# Minibinder variants against an Asticcacaulis N-acetyltransferase

The target is an N-acetyltransferase from Asticcacaulis, or possibly one domain of it.

Target sequence: MATAVIDNTAESRFELSVEGETAYADYHVIGDTLYIDYVYAPDALRGTGAAGKLMQGLVDTVSDRPQKIVPICGYAAAWLKRHRL

Starting minibinder: SEIDERDRNELELLAEFFFEMFEEGNAEEAADFAREFFAAERRRPKNPKNAKAIIRYFIRLLEEREPNASDEARENIREFIRRLRERFE

The predicted pose of the binder on its target:
Amino acid sequence: MATAVIDNTAESRFELSVEGETAYADYHVIGDTLYIDYVYAPDALRGTGAAGKLMQGLVDTVSDRPQKIVPICGYAAAWLKRHRL
Amino acid sequence: SEIDERDRNELELLAEFFFEMFEEGNAEEAADFAREFFAAERRRPKNPKNAKAIIRYFIRLLEEREPNASDEARENIREFIRRLRERFE
Repeated sequence: MATAVIDNTAESRFELSVEGETAYADYHVIGDTLYIDYVYAPDALRGTGAAGKLMQGLVDTVSDRPQKIVPICGYAAAWLKRHRL
Repeated sequence: SEIDERDRNELELLAEFFFEMFEEGNAEEAADFAREFFAAERRRPKNPKNAKAIIRYFIRLLEEREPNASDEARENIREFIRRLRERFE
């Protein structure tokens, strides 16, 4: 919604900002596949659910596209597996 | 330190993920993710000392979260830690 996850295409990463702190998911695209390379959350956002919200927003955004998601980093792989993606 | 910042960040996120999963998931789901964790660790380290440091750090993160867990989640976390210690310590 107002603090929704954004696709920063210039930096090739999805971002979620909360009160001046930003979590992000770096990606690269080859063909129709979006590869999630790294997920980061600053200390201030850890334990708050921010990384999960970031992943959900990423998935919601990509679901409107003819792309599929392949997780490279372990956190993204675990999150997607648990959410049946 | 023996754990770089990218590894530390990933382990912090995984610990949070496992904590939330144990609070929300069932025993079967927890076993599935334990298998994923062990598989990922087997692919990761080239340095045996670094591998043990990674596992110790991850266990510490789980232990820090255990006191705040529900009774069921706490039991699952303790069993998961026990399996990690037996496998890597």

All structures and changes in binding described here are computed, not measured.

## E12Q/E20D

Status of E12Q/E20D: predicted affinity is about that of the starting design, which remains the incumbent. In the binder's first helix, Glu12 lies against target Arg46, and Gln12 keeps that contact while adding a hydrogen bond. Binder Glu20 only grazes target Arg82, and the shorter Asp20 falls out of contact. Neither acid appears essential in this setting.

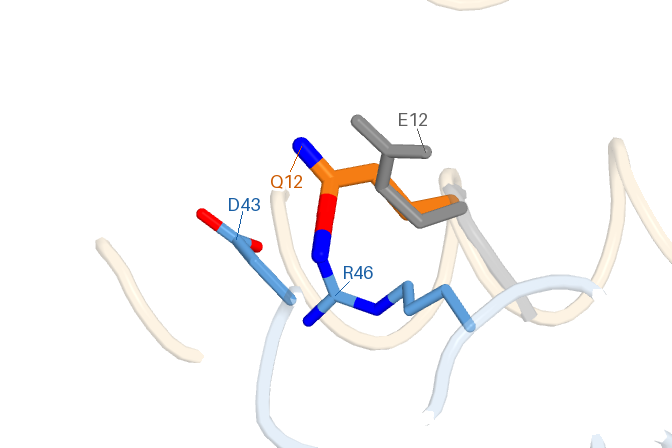
E12Q beside target Asp43 and Arg46, with the old side chain gray, the new one orange and target residues blue, as in all close-ups. Each close-up shows one of several predicted models, with close polar atoms joined by dashes; the text goes by what most predictions agree on, which may be fewer bonds.

## R6Y/E20L

Put simply, R6Y/E20L is predicted to make this binder stick less tightly. Binder Tyr6 rests on target strand residue Tyr38, as Arg6 does, while Leu20 gives up a marginal contact with target Arg82. Binder Phe37 also comes to lie against target Gly74. These small changes do not explain the decline.

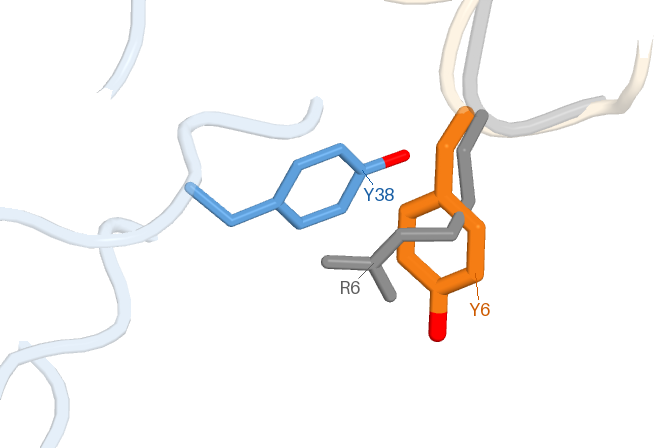
R6Y next to target Tyr38.

## F17I/E24S

Against the target, F17I/E24S makes for an essentially unchanged binder in the prediction. Binder Phe17 sits among Tyr75, Ala78, Trp79 and Arg82 of a target helix, and Ile17 reaches the same residues, so an aromatic ring seems dispensable. Binder Ser24 loses the salt bridge from Glu24 to target Arg82, while a new one appears between binder Glu5 and target Arg46.

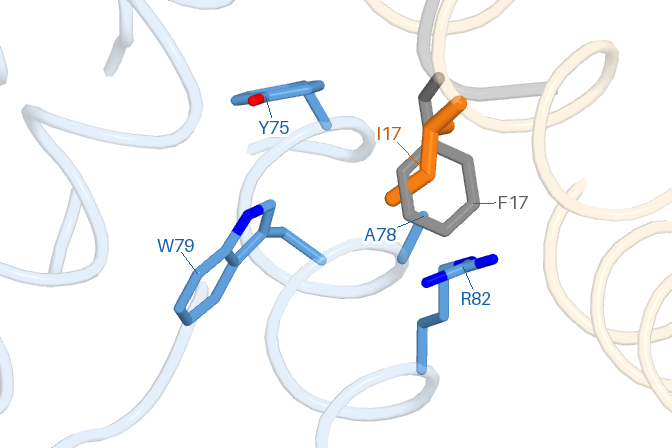
F17I with target Tyr75, Ala78, Trp79 and Arg82.

## N9D/M21T

Basically, N9D/M21T pushes predicted binding downward. Binder Asn9 hydrogen-bonds to target Tyr38 and Arg46 and to the backbone of Val39 and Ala41. Asp9 keeps the Tyr38 bond and forms a salt bridge with Arg46, but loses the backbone bonds, plausibly because a carboxylate cannot donate a hydrogen as an amide does.

Binder Thr21 scarcely reaches target Arg82, which Met21 lies against. Binder Glu10 also loses its bonds to the backbone of target Gly74 and Tyr75. New contacts elsewhere, including a salt bridge from binder Arg6 to target Asp26, apparently do not compensate.

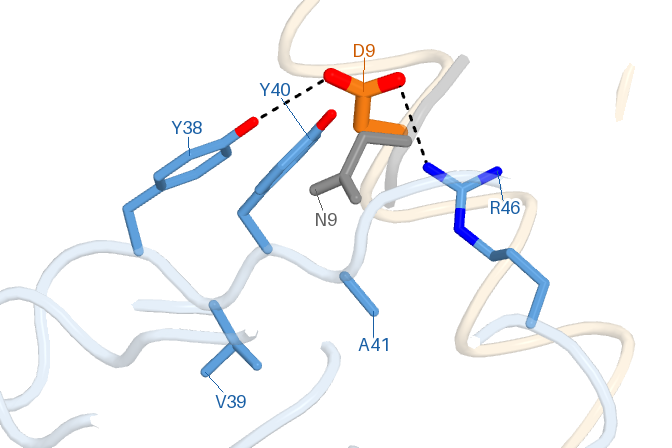
N9D with target Tyr38, Val39, Tyr40, Ala41 and Arg46.

## E12D/L14A

Status of E12D/L14A: predicted affinity falls below the incumbent's. Binder Asp12 gains a salt bridge with target Arg46 but sits close to the like charge of target Asp43. Trimming binder Leu14 to alanine removes most of its contact with target Tyr75, and binder Glu10 again loses its bonds to the target backbone. Repulsion, lost nonpolar contact or both could be responsible.

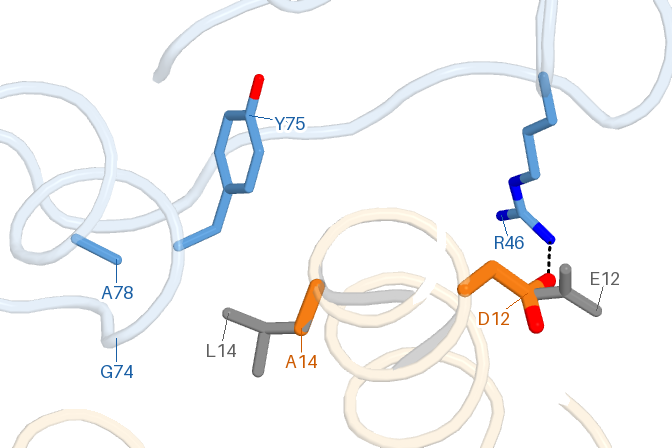
E12D/L14A with target Arg46, Gly74, Tyr75 and Ala78.

## E24D/E36Q

Put simply, E24D/E36Q leaves this binder predicted to stick much as before. Binder Asp24 preserves the salt bridge to target Arg82 despite its shorter reach. In the binder's second helix, Gln36 gives up the salt bridge and most of the contact that Glu36 makes with target Lys81. That pairing seems to contribute little here, as is common for exposed charges.

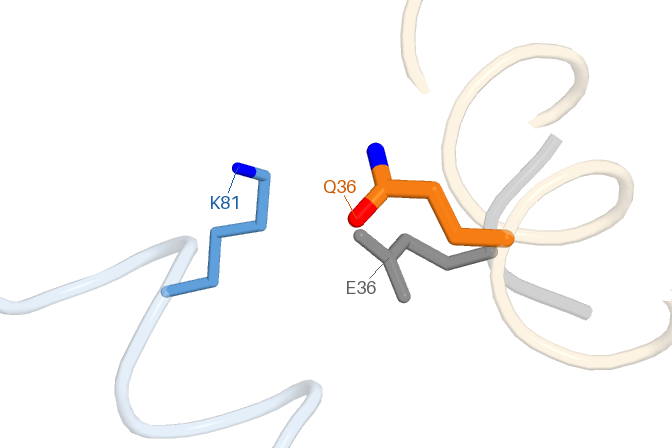
E36Q near target Lys81.

## E5Y/E29D

Against the target, E5Y/E29D makes for a worse predicted binder. Binder Glu5 only brushes target Tyr38, and Tyr5 finds no lasting partner. In the second helix, binder Glu29 lies along target Arg82 and forms a salt bridge with it, whereas Asp29 does neither. Binder Phe33 also slips off target Ala78. The shorter acid may be the problem, though the pair does not isolate it.

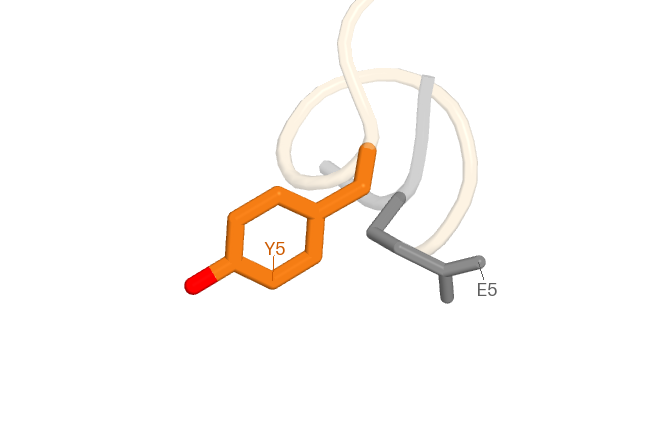
E5Y, with no target residue near enough to be drawn.

## E20A/E24S

Basically, E20A/E24S moves predicted binding almost nowhere. Binder Ala20 is as marginal to target Arg82 as Glu20 is, and Ser24 again forfeits its salt bridge. Binder Glu10 loses its bond to the backbone of target Tyr75. Small side chains appear tolerated at both substituted positions, perhaps because binder Glu29 remains available to pair with Arg82.

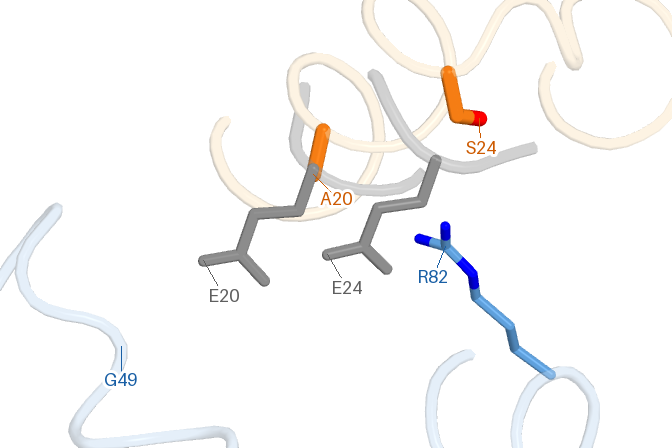
E20A/E24S with target Gly49 and Arg82.

## F17L/E89L

Status of F17L/E89L: predicted affinity improves, and this variant becomes the incumbent. Binder Leu17 meets target Tyr75, Ala78, Trp79 and Arg82, just as Phe17 does. Around it, binder Leu13 gains contact with target Ala51 and binder Glu20 forms a salt bridge with target Arg82, while binder Glu29 no longer lies along that arginine.

Leucine may let the first helix settle more closely. Binder position 89, at the C terminus, makes no persistent target contact as either residue, so F17L is the likelier cause, but both substitutions go forward untested on their own.

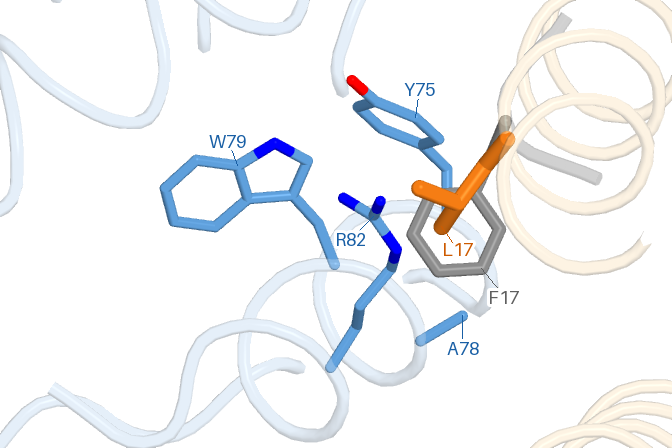
F17L with target Tyr75, Ala78, Trp79 and Arg82.

## F33I/E36D

Put simply, F33I/E36D is predicted to make this binder stick more tightly, and both substitutions join the incumbent. In the Leu17 design, the second helix has loosened its original contacts: binder Phe33 no longer engages the target, and Glu36 hardly reaches target Lys81. Ile33 restores contact with target Ala78, Lys81 and Arg82, and Asp36 restores the Lys81 salt bridge. The more compact side chains may suit a closer approach of the helices, although their contributions cannot be separated.

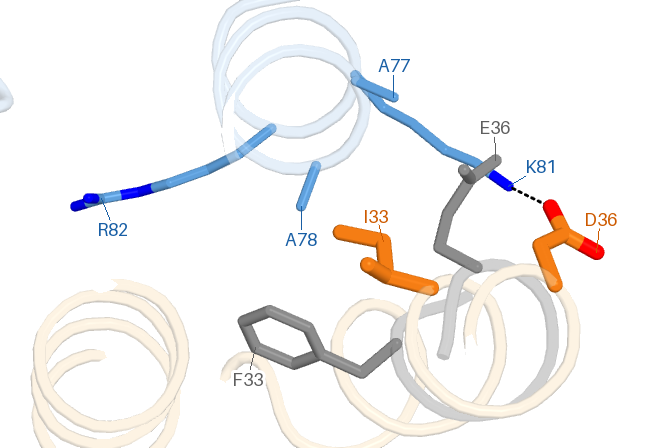
F33I/E36D with target Ala77, Ala78, Lys81 and Arg82.

## L17I/I33L

Against the target, L17I/I33L makes for a weaker binder in the prediction, so the incumbent stands. Binder Ile17 keeps target Tyr75, Ala78 and Trp79, and binder Leu33 keeps target Ala78 and Lys81, but both lose Arg82. The swaps preserve size and hydrophobicity, which points to side-chain branching. This need not conflict with the earlier tolerance of Ile17, which is judged against phenylalanine in a different background.

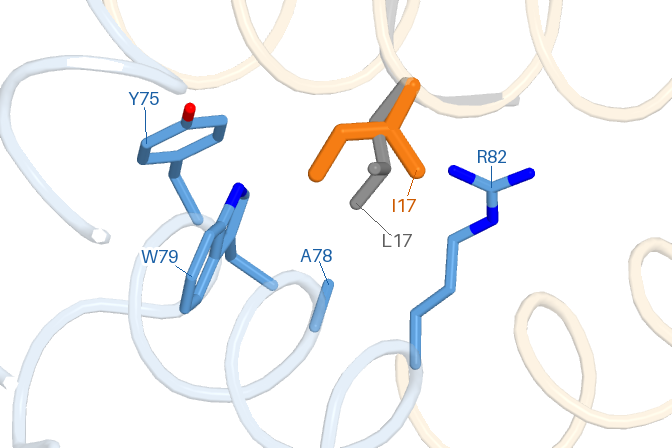
L17I with target Tyr75, Ala78, Trp79 and Arg82.

## N9I/M21D

Basically, N9I/M21D sends predicted binding downward. Binder Ile9 touches target Tyr40 and Arg46, but its side chain can make none of the hydrogen bonds of Asn9. Binder Asp21 keeps contact with target Arg82 and adds a salt bridge. As with N9D/M21T, the lost bonds to the backbone of target Val39 and Ala41 are a likely cause, although both variants also remove binder Met21.

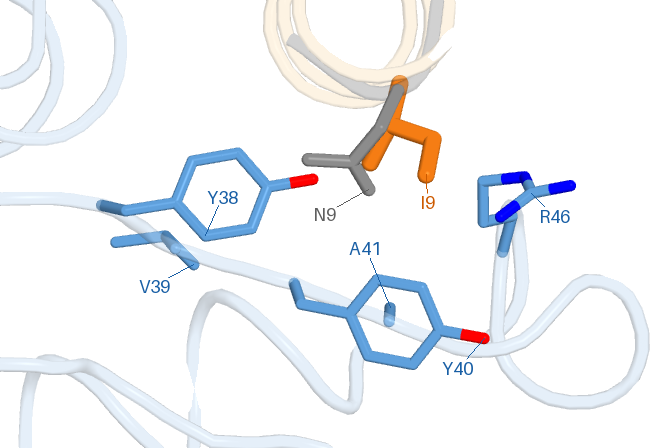
N9I with target Tyr38, Val39, Tyr40, Ala41 and Arg46.

## M21F/E24W

Status of M21F/E24W: predicted affinity drops far below the incumbent's. Binder Phe21 still lies against target Arg82, while Trp24 exchanges the salt bridge for a glancing contact. Serine at 24 loses that bridge with little effect in earlier variants, so the contacts alone do not explain so large a fall. Bulky rings one helical turn apart may crowd the space around the arginine.

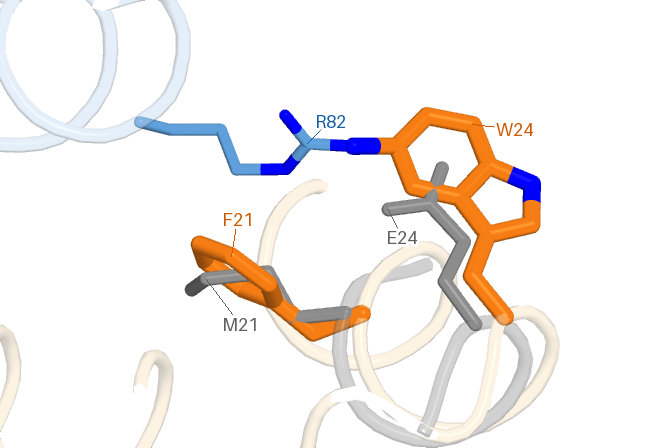
M21F/E24W beside target Arg82.

## E5R/E24Y

Put simply, E5R/E24Y gives a binder expected to stick less tightly. In the incumbent, binder Glu5 forms a salt bridge with target Arg46, and Glu24 forms one with target Arg82. Neither Arg5 nor Tyr24 holds any target contact. Removing an acidic partner at each end of the first helix, and bringing a positive charge near Arg46, plausibly accounts for the loss.

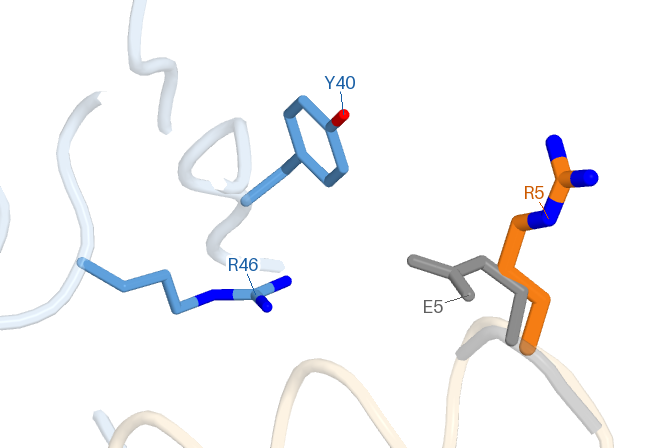
E5R with target Tyr40 and Arg46.

## E24W/D36W

Against the target, E24W/D36W makes for a poorer predicted binder. Binder Trp24 again only skims target Arg82. Binder Trp36 lies against target Ala77 and Lys81, but cannot replace the salt bridge of Asp36. Added nonpolar surface seems a poor exchange for charge pairing along this basic face of the target helix.

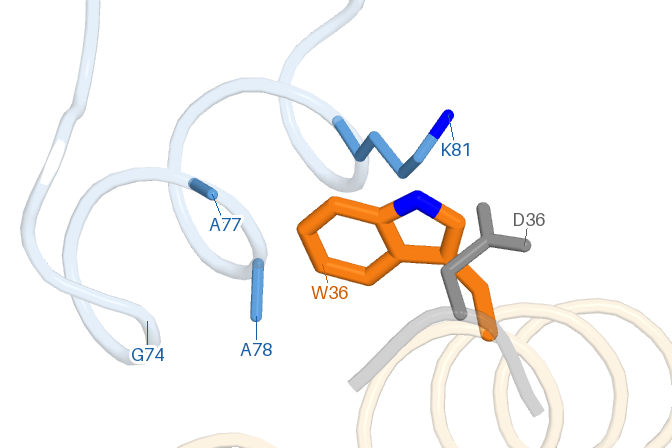
D36W with target Gly74, Ala77, Ala78 and Lys81.

## E16Y/E24W

Basically, E16Y/E24W lowers predicted binding. Binder Glu16 rests against Arg46 and Gly47 in a target loop and hydrogen-bonds to the Gly47 backbone. Tyr16 spreads over target Gly47, Thr48 and Gly49 without that bond, and binder Trp24 has no lasting contact. Since Trp24 also appears in other weakened variants, the decline cannot be assigned to Tyr16 alone.

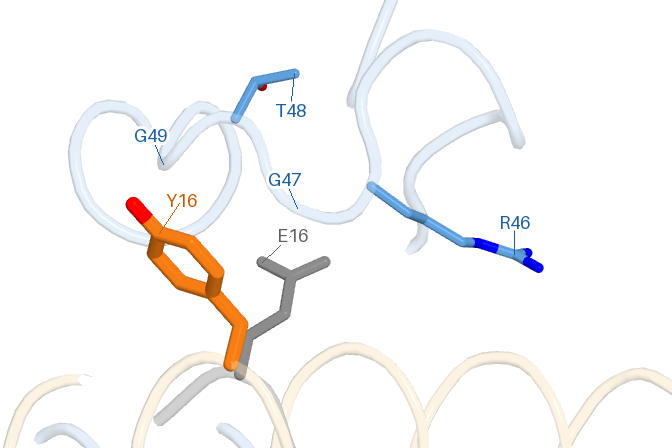
E16Y with target Arg46, Gly47, Thr48 and Gly49.

## E12R/E16K

Status of E12R/E16K: predicted affinity is lower than the incumbent's. Binder Arg12 places a positive charge near target Arg46, and binder Lys16 loses contact with the loop, including the Gly47 backbone bond. Binder Asn9 also loses its hydrogen bond to Arg46. A loop presenting an arginine and backbone NH groups is likely to suit hydrogen-bond acceptors better than cations.

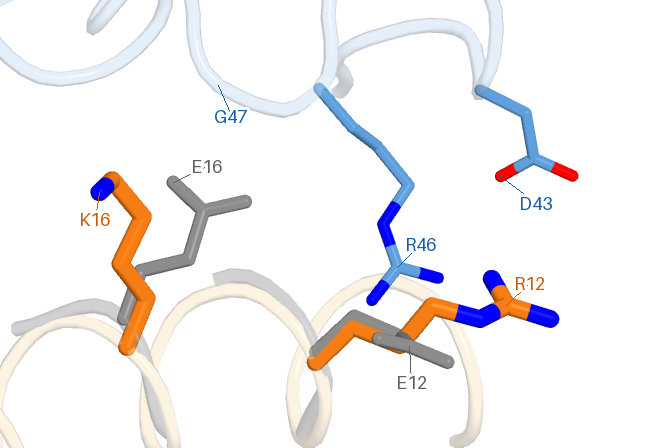
E12R/E16K with target Asp43, Arg46 and Gly47.

## E16D

Put simply, E16D leaves the binder predicted to stick about as tightly as before, and the incumbent keeps Glu16. Binder Asp16 retains the hydrogen bond to the backbone of target Gly47 but no longer rests against the loop, and binder Leu13 loses target Ala51. Taken with the tyrosine and lysine variants, this suggests that the carboxylate's backbone bond matters more than side-chain length.

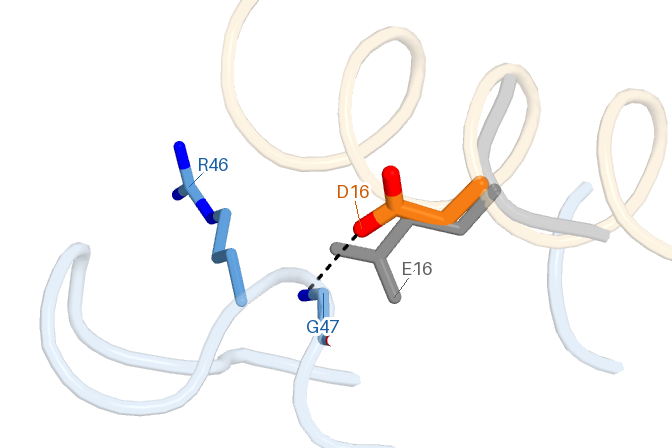
E16D with target Arg46 and Gly47.

## N26E

Against the target, N26E makes for a better predicted binder and is carried forward. Binder Asn26, in the loop between the first two helices, has no persistent target contact. Glu26 reaches target Arg82 and forms a salt bridge, joining binder Glu20 and Glu24 around it. As a lone substitution, N26E earns the credit, and the new charge pair is the likely reason.

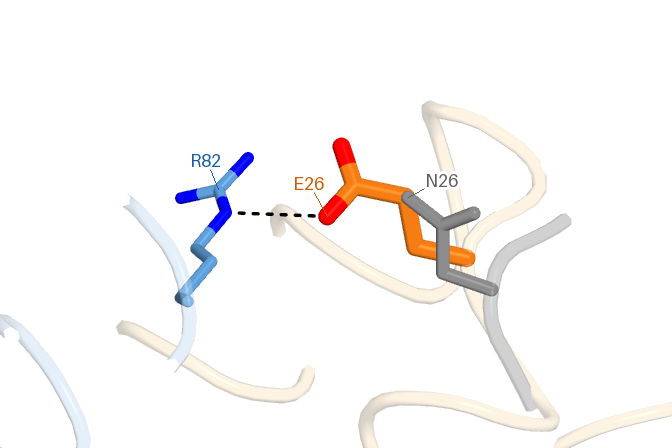
N26E beside target Arg82.

## The final design and what the target wants

The best design overall carries F17L/N26E/F33I/E36D/E89L. It is predicted to bind far better than the start, with a confidently modelled interface.

Final minibinder: SEIDERDRNELELLAELFFEMFEEGEAEEAADIARDFFAAERRRPKNPKNAKAIIRYFIRLLEEREPNASDEARENIREFIRRLRERFL

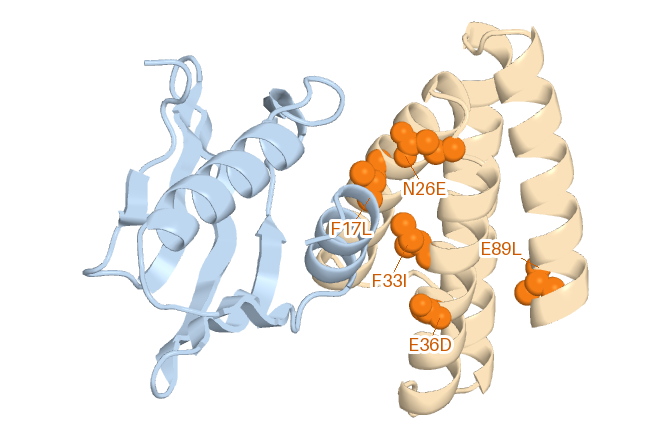
The final complex, with the target pale blue, the binder pale orange and side chains that differ from the start as orange spheres.

The predictions favor a compact nonpolar center. Binder Leu13 contacts target Val39, Ala51 and Tyr75, while Leu17 and Ile33 cover the target helix from Tyr75 to Arg82. Shape appears to matter, since exchanging the latter two isomers is unfavorable. Binder Met21 is worth keeping, as every variant replacing it has weaker predicted binding, though each also carries another substitution.

At the target's strand and loop, the predictions favor polar groups that engage the backbone: an amide at binder position 9 for Val39 and Ala41, and an acid at 16 for Gly47. Binder Glu10 plays a similar part at target Gly74 and Tyr75, but is never substituted.

Around target Arg82 and Lys81, the favored arrangement is acidic, with binder Glu20, Glu24, Glu26 and Asp36. Glu26 has the most direct support, while positions 20, 24 and 36 accept some neutral replacements in the starting background. A new salt bridge does not guarantee a gain, as the variants with Asp9, Asp12 and Asp21 show.

The predictions disfavor positive charges near target Arg46, at binder positions 5, 12 and 16, and large aromatics in place of the interface acids, most consistently at 24. These cautions come from paired substitutions, so they are firmer as patterns than as verdicts on single residues.